# Mutating a minibinder against glycine cleavage system H protein

The target is bacterial glycine cleavage system H protein: MKIIEGLKYSNDHEWVKVDGNVATIGITDYAQHSLGDIVYVELPELDAKIEKDEAFGTVESVKAASDVYLPVSGTVIKVNEALVDEPELLNADAFENWMICIEMDNQEELDELLNAADYEKICND

The starting minibinder is: GRSREESEEMLREVAEAYSRLRKMESEYRRSRSRRLLERLIRELRRAIREFEEKYPDPDEEARYLLNRMKEILRELEQ

Predicted structure:
Amino acid sequence: MKIIEGLKYSNDHEWVKVDGNVATIGITDYAQHSLGDIVYVELPELDAKIEKDEAFGTVESVKAASDVYLPVSGTVIKVNEALVDEPELLNADAFENWMICIEMDNQEELDELLNAADYEKICND
Amino acid sequence: GRSREESEEMLREVAEAYSRLRKMESEYRRSRSRRLLERLIRELRRAIREFEEKYPDPDEEARYLLNRMKEILRELEQ
Repeated sequence: MKIIEGLKYSNDHEWVKVDGNVATIGITDYAQHSLGDIVYVELPELDAKIEKDEAFGTVESVKAASDVYLPVSGTVIKVNEALVDEPELLNADAFENWMICIEMDNQEELDELLNAADYEKICND
Repeated sequence: GRSREESEEMLREVAEAYSRLRKMESEYRRSRSRRLLERLIRELRRAIREFEEKYPDPDEEARYLLNRMKEILRELEQ
């Protein structure tokens, strides 16, 4: 199971990559593995305003459907349309295949997220 | 029982149909087009009938997706 140093993580298996006031969001390798073969991804509209812990999308597999929650509040500025066409890209590499980019409303919310070491602990539980 | 290749082909066929139908449902819910709704219902009924005929005892994952198709159809027919 892959965990990347330098990212922030939620307890719900979402990762966050920060570049200035922009955050890139996806699901972790743990999440895609737990879900199984992914067959459908629902993503938000550009310019959607979404608060921390609200669902921004849905990932469906051959055995389950799961909401994906936004780890920090923001406004959607990019959506990865490749995932709508090829949902299985999340199984191939969940870190390379980011889901959305947002402009963050409040960077202090990042302080509530896990670093890689703490995230690894919850995956080992 | 089925060979591994036969199981993989079954799941691929059902999953591809499910993905296409789910995309069509998403488009219907955004547009509320009556023509798209009618097409979606026809395509769901056809897919369910064809897969039940071709795979009367499907593997667990294919069965899950087929059941999801049936749930969607029931919701649309309300």

Every structure and binding effect described here is computed, not measured.

## S26→H and R42→E

Binder S26 grazes target Y40 and E42, while binder R42 has no lasting target contact. If we introduce S26→H and R42→E, we see tighter predicted binding. The larger H26 reaches target V84, which may help, though neither mutation is tested alone. This mutant becomes the current lead.

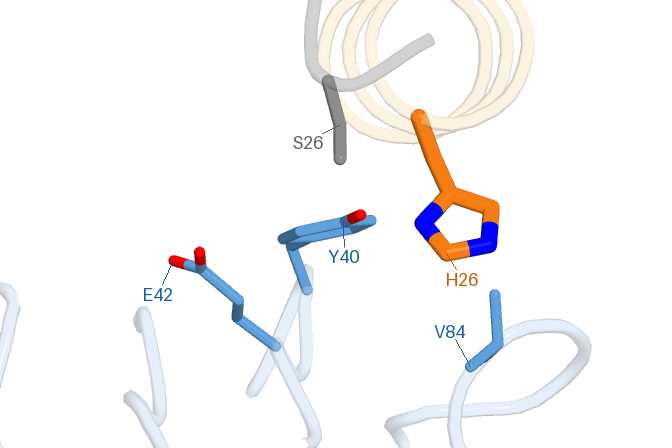
S26→H near target Y40, E42 and V84, with the old side chain gray, the new one orange and target residues blue. Only one of the repeated predictions is pictured each time, with dashes for its possible hydrogen bonds; the description keeps to bonds found in a majority of the models.

## Y64→V

Binder Y64, on helix 3, rests against target V62, K63 and A64. Y64→V is evaluated for its effect on binding, and the computed call is unfavorable. Valine keeps none of these contacts, probably because it is too short, and binder E61 loses target V62. Binder R22 gains a salt bridge to target E42, but the current lead stays.

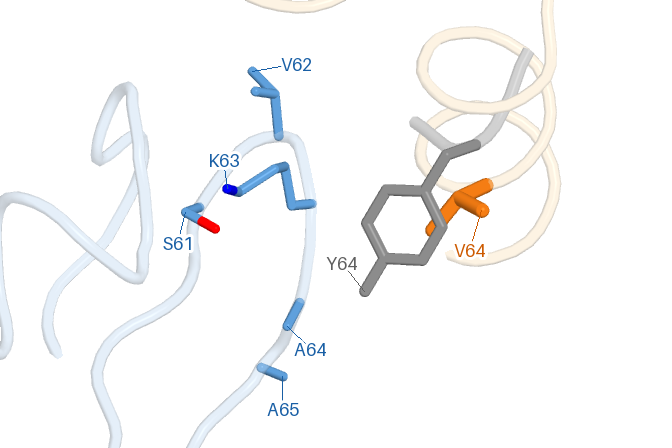
Y64→V beside target S61 through A65.

## Y18→I and E61→I

Binder Y18 lies against target V39 and E60, hydrogen-bonding to the latter, while binder E61 touches target V62 and K63. Assuming the binder acquires Y18→I and E61→I, the complex is predicted to be far less stable. No reliable binding arrangement emerges. Losing tyrosine's ring and hydroxyl is a plausible cause, but either mutation could contribute.

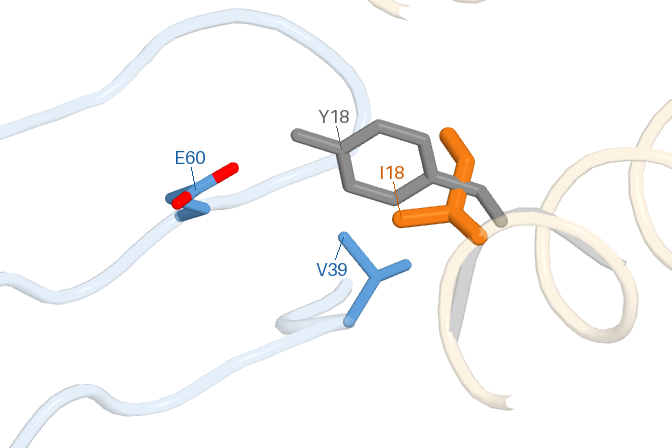
Y18→I overlaid on the current lead's pose, near target V39 and E60.

## Y18→R and S19→L

Next to Y18 and its contacts with target V39 and E60, binder S19 hydrogen-bonds to the V39 backbone. The Y18→R, S19→L mutant is modelled as a severely compromised binder, with no dependable placement on the target. Arginine lacks the aromatic ring and leucine's side chain cannot hydrogen-bond, so two adjacent anchors may vanish together.

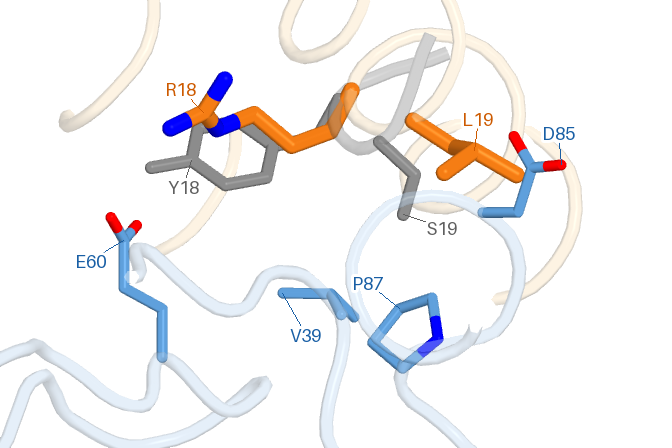
Y18→R and S19→L overlaid on the current lead's pose, near target V39, E60, D85 and P87.

## Y64→A

If we introduce Y64→A, removing the ring that covers target V62, K63 and A64, we see looser predicted binding. Like valine, alanine loses this patch, and binder E61 slips off target V62. New contacts from binder S19 to target V39 and binder R22 to target E42 apparently cannot replace the ring.

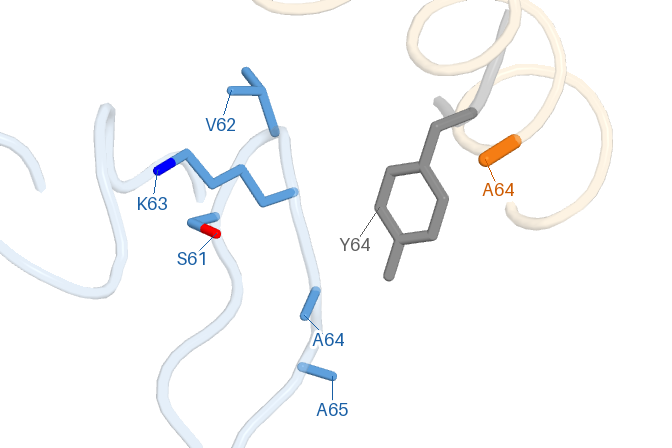
Y64→A beside target S61 through A65.

## K23→E

Binder K23 leans on target D85 and hydrogen-bonds to its backbone. For K23→E, the predicted effect on binding is unfavorable. The glutamate puts a negative charge beside that aspartate, probably turning attraction into repulsion.

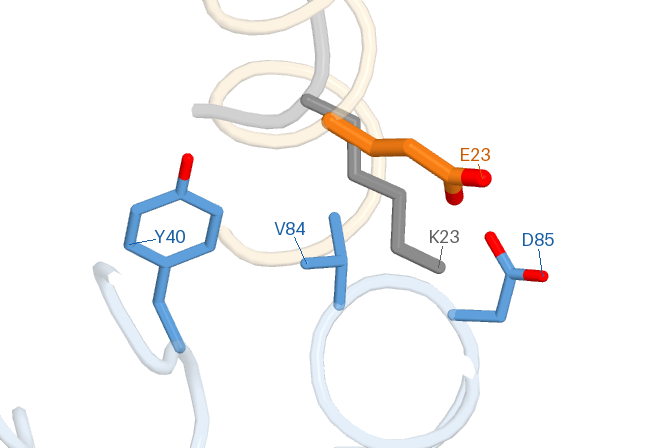
K23→E near target Y40, V84 and D85.

## R68→E

Binder R68 forms a salt bridge with target E60. Assuming the binder acquires R68→E, the complex is expected to be less stable. The bridge disappears, and binder Y18 also stops packing against that glutamate. This acidic spot seems to want a positive partner.

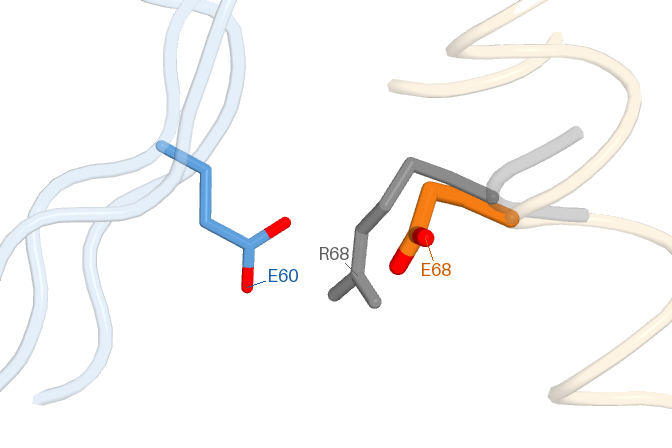
R68→E near target E60.

## A15→V, H26→W and Y64→W

Binder A15 brushes target V39, H26 meets target V84, and Y64 covers target V62 through A64. The mutant with A15→V, H26→W and Y64→W behaves as a compromised binder in the prediction.

All three new side chains find target partners: V15 meets V39, W26 meets V84, and W64 shifts to A64 and A65. However, packing is lost between binder Y18 and target E60, and between binder L65 and target V62. The combined bulk may disturb the fit.

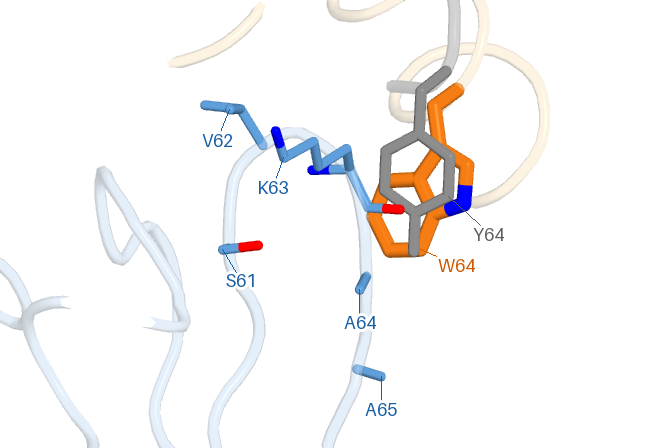
Y64→W beside target S61 through A65.

## R22→V

Binder R22 lies along target Y40 and pairs with target E60. If we introduce R22→V, we see much looser predicted binding, and the binder has no convincing docked position. Arginine's reach and positive charge, both absent in valine, appear central to this interface.

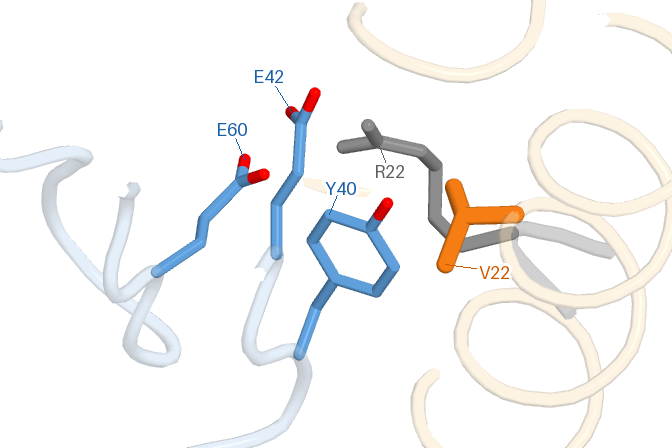
R22→V near target Y40, E42 and E60.

## E5→A, S19→N and S33→D

Binder S19 hydrogen-bonds to the backbone of target V39, while binder E5 and S33 have no regular target partners. E5→A, S19→N and S33→D are evaluated together, and the computed call is favorable.

N19 keeps the backbone bond, A5 and D33 stay off the target, and binder R22 adds a salt bridge to target E42. That bridge may help, but it also appeared in the losing Y64→V and Y64→A mutants. No single mutation can take the credit, and all three join the current lead.

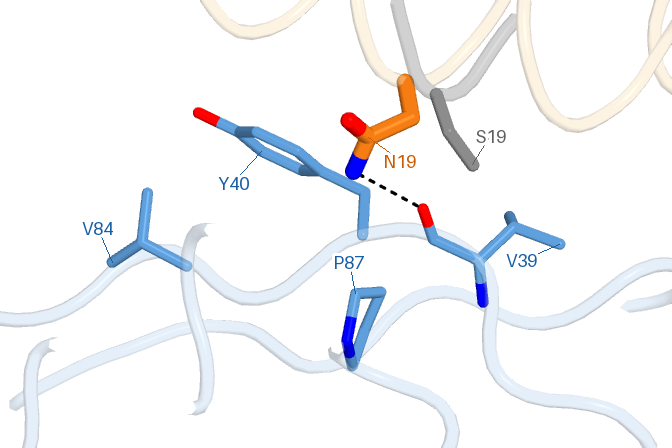
S19→N near target V39, Y40, V84 and P87.

## E61→D and L65→E

In the current lead, binder E61 touches target V62 and sits near the similarly charged target D37. Binder L65 nestles against target V39 and V62. With E61→D and L65→E, the complex is predicted to be far less stable.

The binder adopts a different pose, with D61 disengaged and E65 just skimming target S34. A charge probably fits poorly against two hydrophobic valines, though shortening residue 61 may matter too.

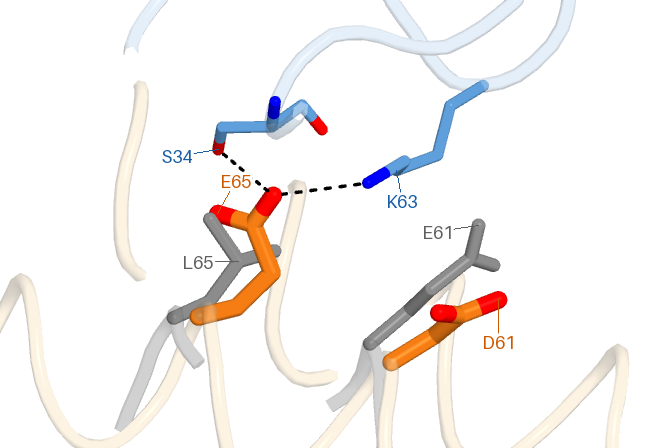
L65→E and E61→D near target S34 and K63, with the old binder overlaid on the new pose.

## R35→A

Binder R35, on helix 2, makes no consistent target contact. The R35→A mutant is modelled as roughly equivalent to the current lead. Alanine makes no contact either, which likely explains the indifference, and the mutation is not kept.

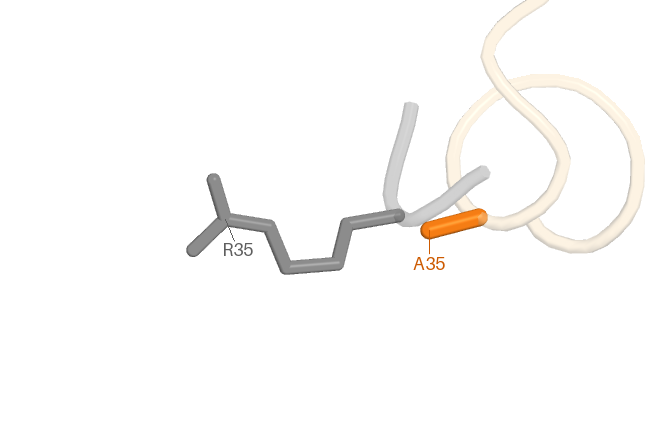
R35→A, with no target residue close enough to draw.

## A15→V, R22→V and R30→M

Binder A15 sits against target V39, R22 engages target Y40, E42 and E60, and R30 pairs with target E45. If we introduce A15→V, R22→V and R30→M, we see much looser predicted binding.

The valines keep the packing at their positions, but M30 only grazes target E45. The salt bridges from positions 22 and 30 are gone, as is binder K23's bridge to target D85, although binder R29 picks up target E42. R22→V is the leading suspect, given its earlier result alone.

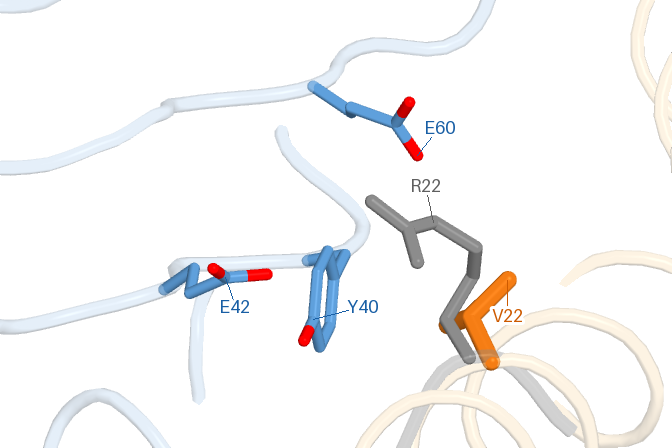
R22→V near target Y40, E42 and E60.

## R30→H and E61→L

Binder R30 bridges to target E45, and binder E61 contacts target V62. When R30→H and E61→L are evaluated together, the computed call is strongly unfavorable.

L61 still touches target V62, but H30 disengages, and binder K23 and R68 lose their bridges to target D85 and E60. Those losses may outweigh new links from binder H26 and R29 to target E42.

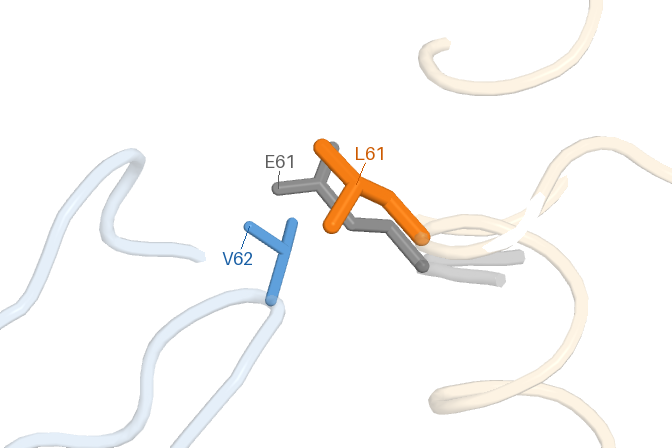
E61→L beside target V62.

## R30→H

Assuming the binder acquires only R30→H, replacing the partner of target E45, the complex is expected to be about as stable as before. H30 hardly reaches that glutamate, while binder H26 gains a hydrogen bond to target E42. The current lead stays.

This bridge seems dispensable, which implicates E61→L, alone or in combination, in the previous drop. Leucine's own contacts do not explain why.

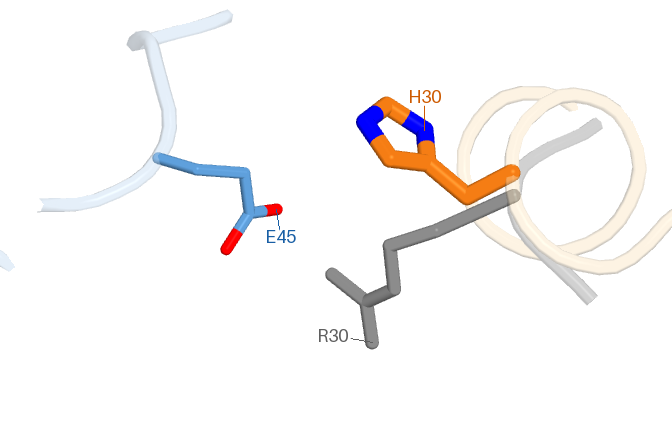
R30→H near target E45.

## N19→Y

Binder N19 hydrogen-bonds to the backbone of target V39. The N19→Y mutant is predicted to be a compromised binder. Tyrosine packs against target Y40, D85 and P87 and bonds to the backbones of target V84 and D85. Yet the V39 bond is lost, along with binder K23's packing on target V84. A small polar residue holding the original bond seems worth more than these extra contacts.

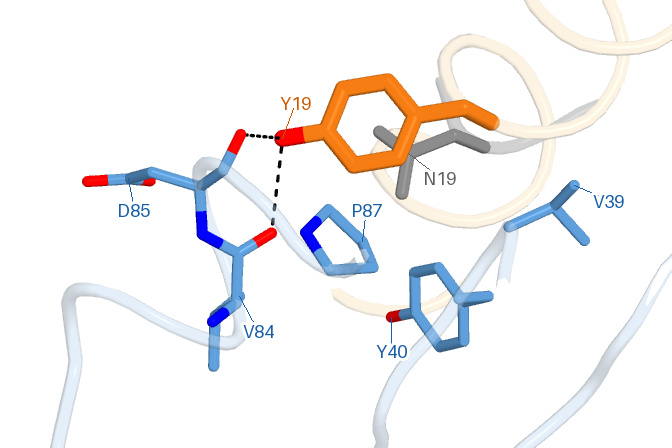
N19→Y among target V39, Y40, V84, D85 and P87.

## R22→E

Binder R22 rests on target Y40 and bridges to target E42 and E60. If we introduce R22→E, we see far looser predicted binding, with no trustworthy bound arrangement. Both target glutamates would probably repel the new negative charge.

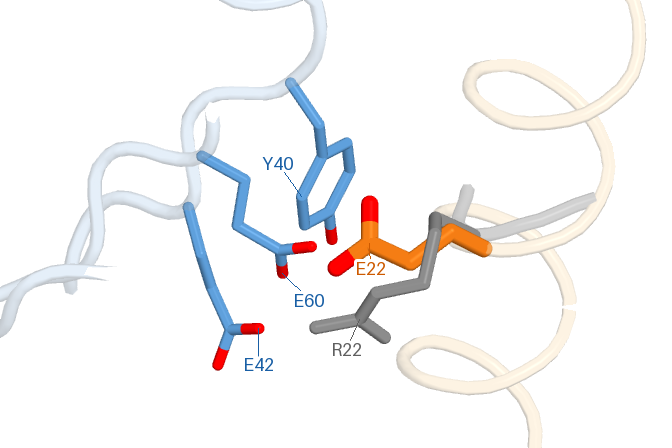
R22→E overlaid on the current lead's pose, near target Y40, E42 and E60.

## E16→K

Binder E16, on helix 1, has no persistent target contact. E16→K is evaluated for its effect on binding, and the computed call is favorable, so it joins the current lead. Lysine has no persistent partner either, so contacts do not explain the gain. Longer-range attraction to this acidic target is one possibility.

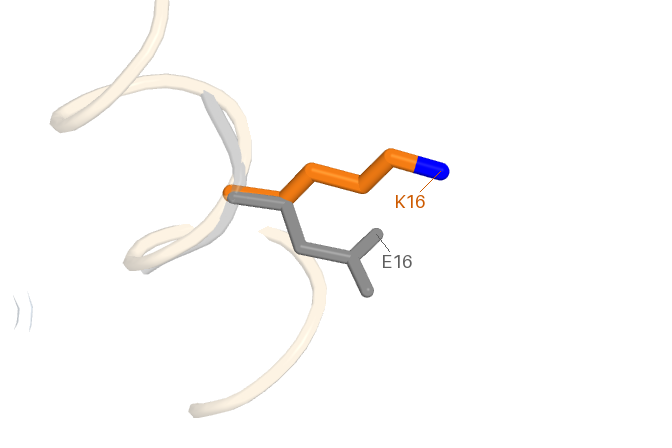
E16→K, with no target residue close enough to draw.

## R35→A and F51→L

Binder R35 and F51 lie on helix 2, and neither engages the target. Assuming the binder acquires R35→A and F51→L, the modelled complex is about as stable as before. Both replacements stay out of the interface, the likely reason so little changes, and neither is kept.

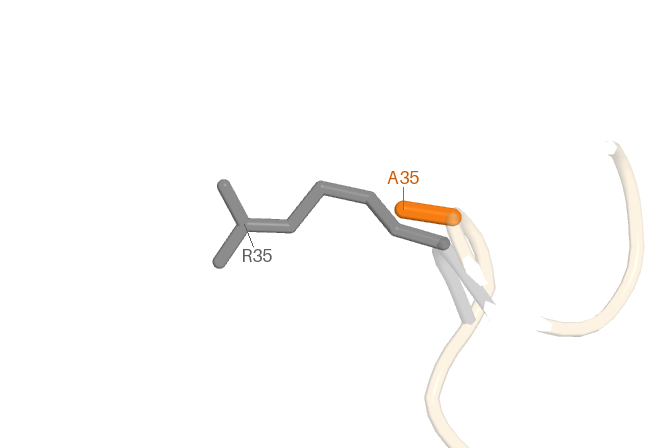
R35→A, with no target residue within drawing range.

## The final design

The best design carries E5→A, E16→K, S19→N, S26→H, S33→D and R42→E. It is predicted to bind far better than the start, through a confidently modelled interface.

Its sequence is: GRSRAESEEMLREVAKAYNRLRKMEHEYRRSRDRRLLERLIEELRRAIREFEEKYPDPDEEARYLLNRMKEILRELEQ

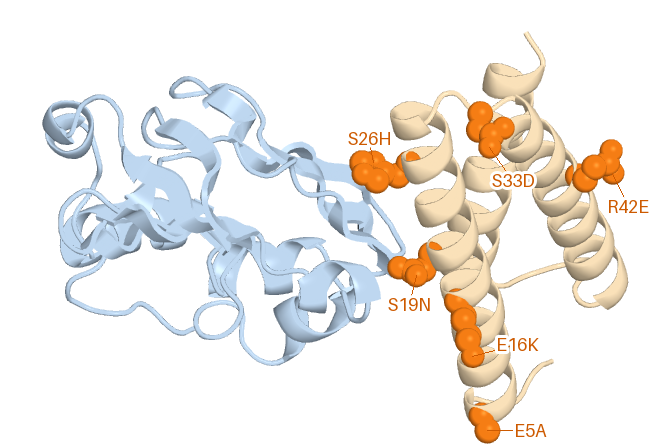
The final complex, with the target pale blue, the binder pale orange and mutated side chains as orange spheres.

## What this target wants

The predictions favor hydrophobic packing around target V39 and V62, supplied by binder L11, A15 and Y18 on helix 1 and Y64 and L65 on helix 3. At binder position 64, tyrosine beats valine and alanine. They also favor keeping binder Y18's hydrogen bond to target E60, and a small polar residue at 19 that bonds to the target V39 backbone. Binder E61 is worth retaining, although it was only changed alongside other residues.

Around this patch, the predictions favor long, positive side chains. Binder R22 stands out, pairing with target E42 and E60, supported by K23 at target D85 and R68 at target E60. Binder H26 ends up against target E42, while position 30 tolerates histidine.

The predictions argue against acidic residues at binder positions 22, 23 and 68, a short hydrophobic residue at 22, a bulky ring at 19 and probably a negative charge at 65. Extra contacts seem a poor trade when they displace existing anchors.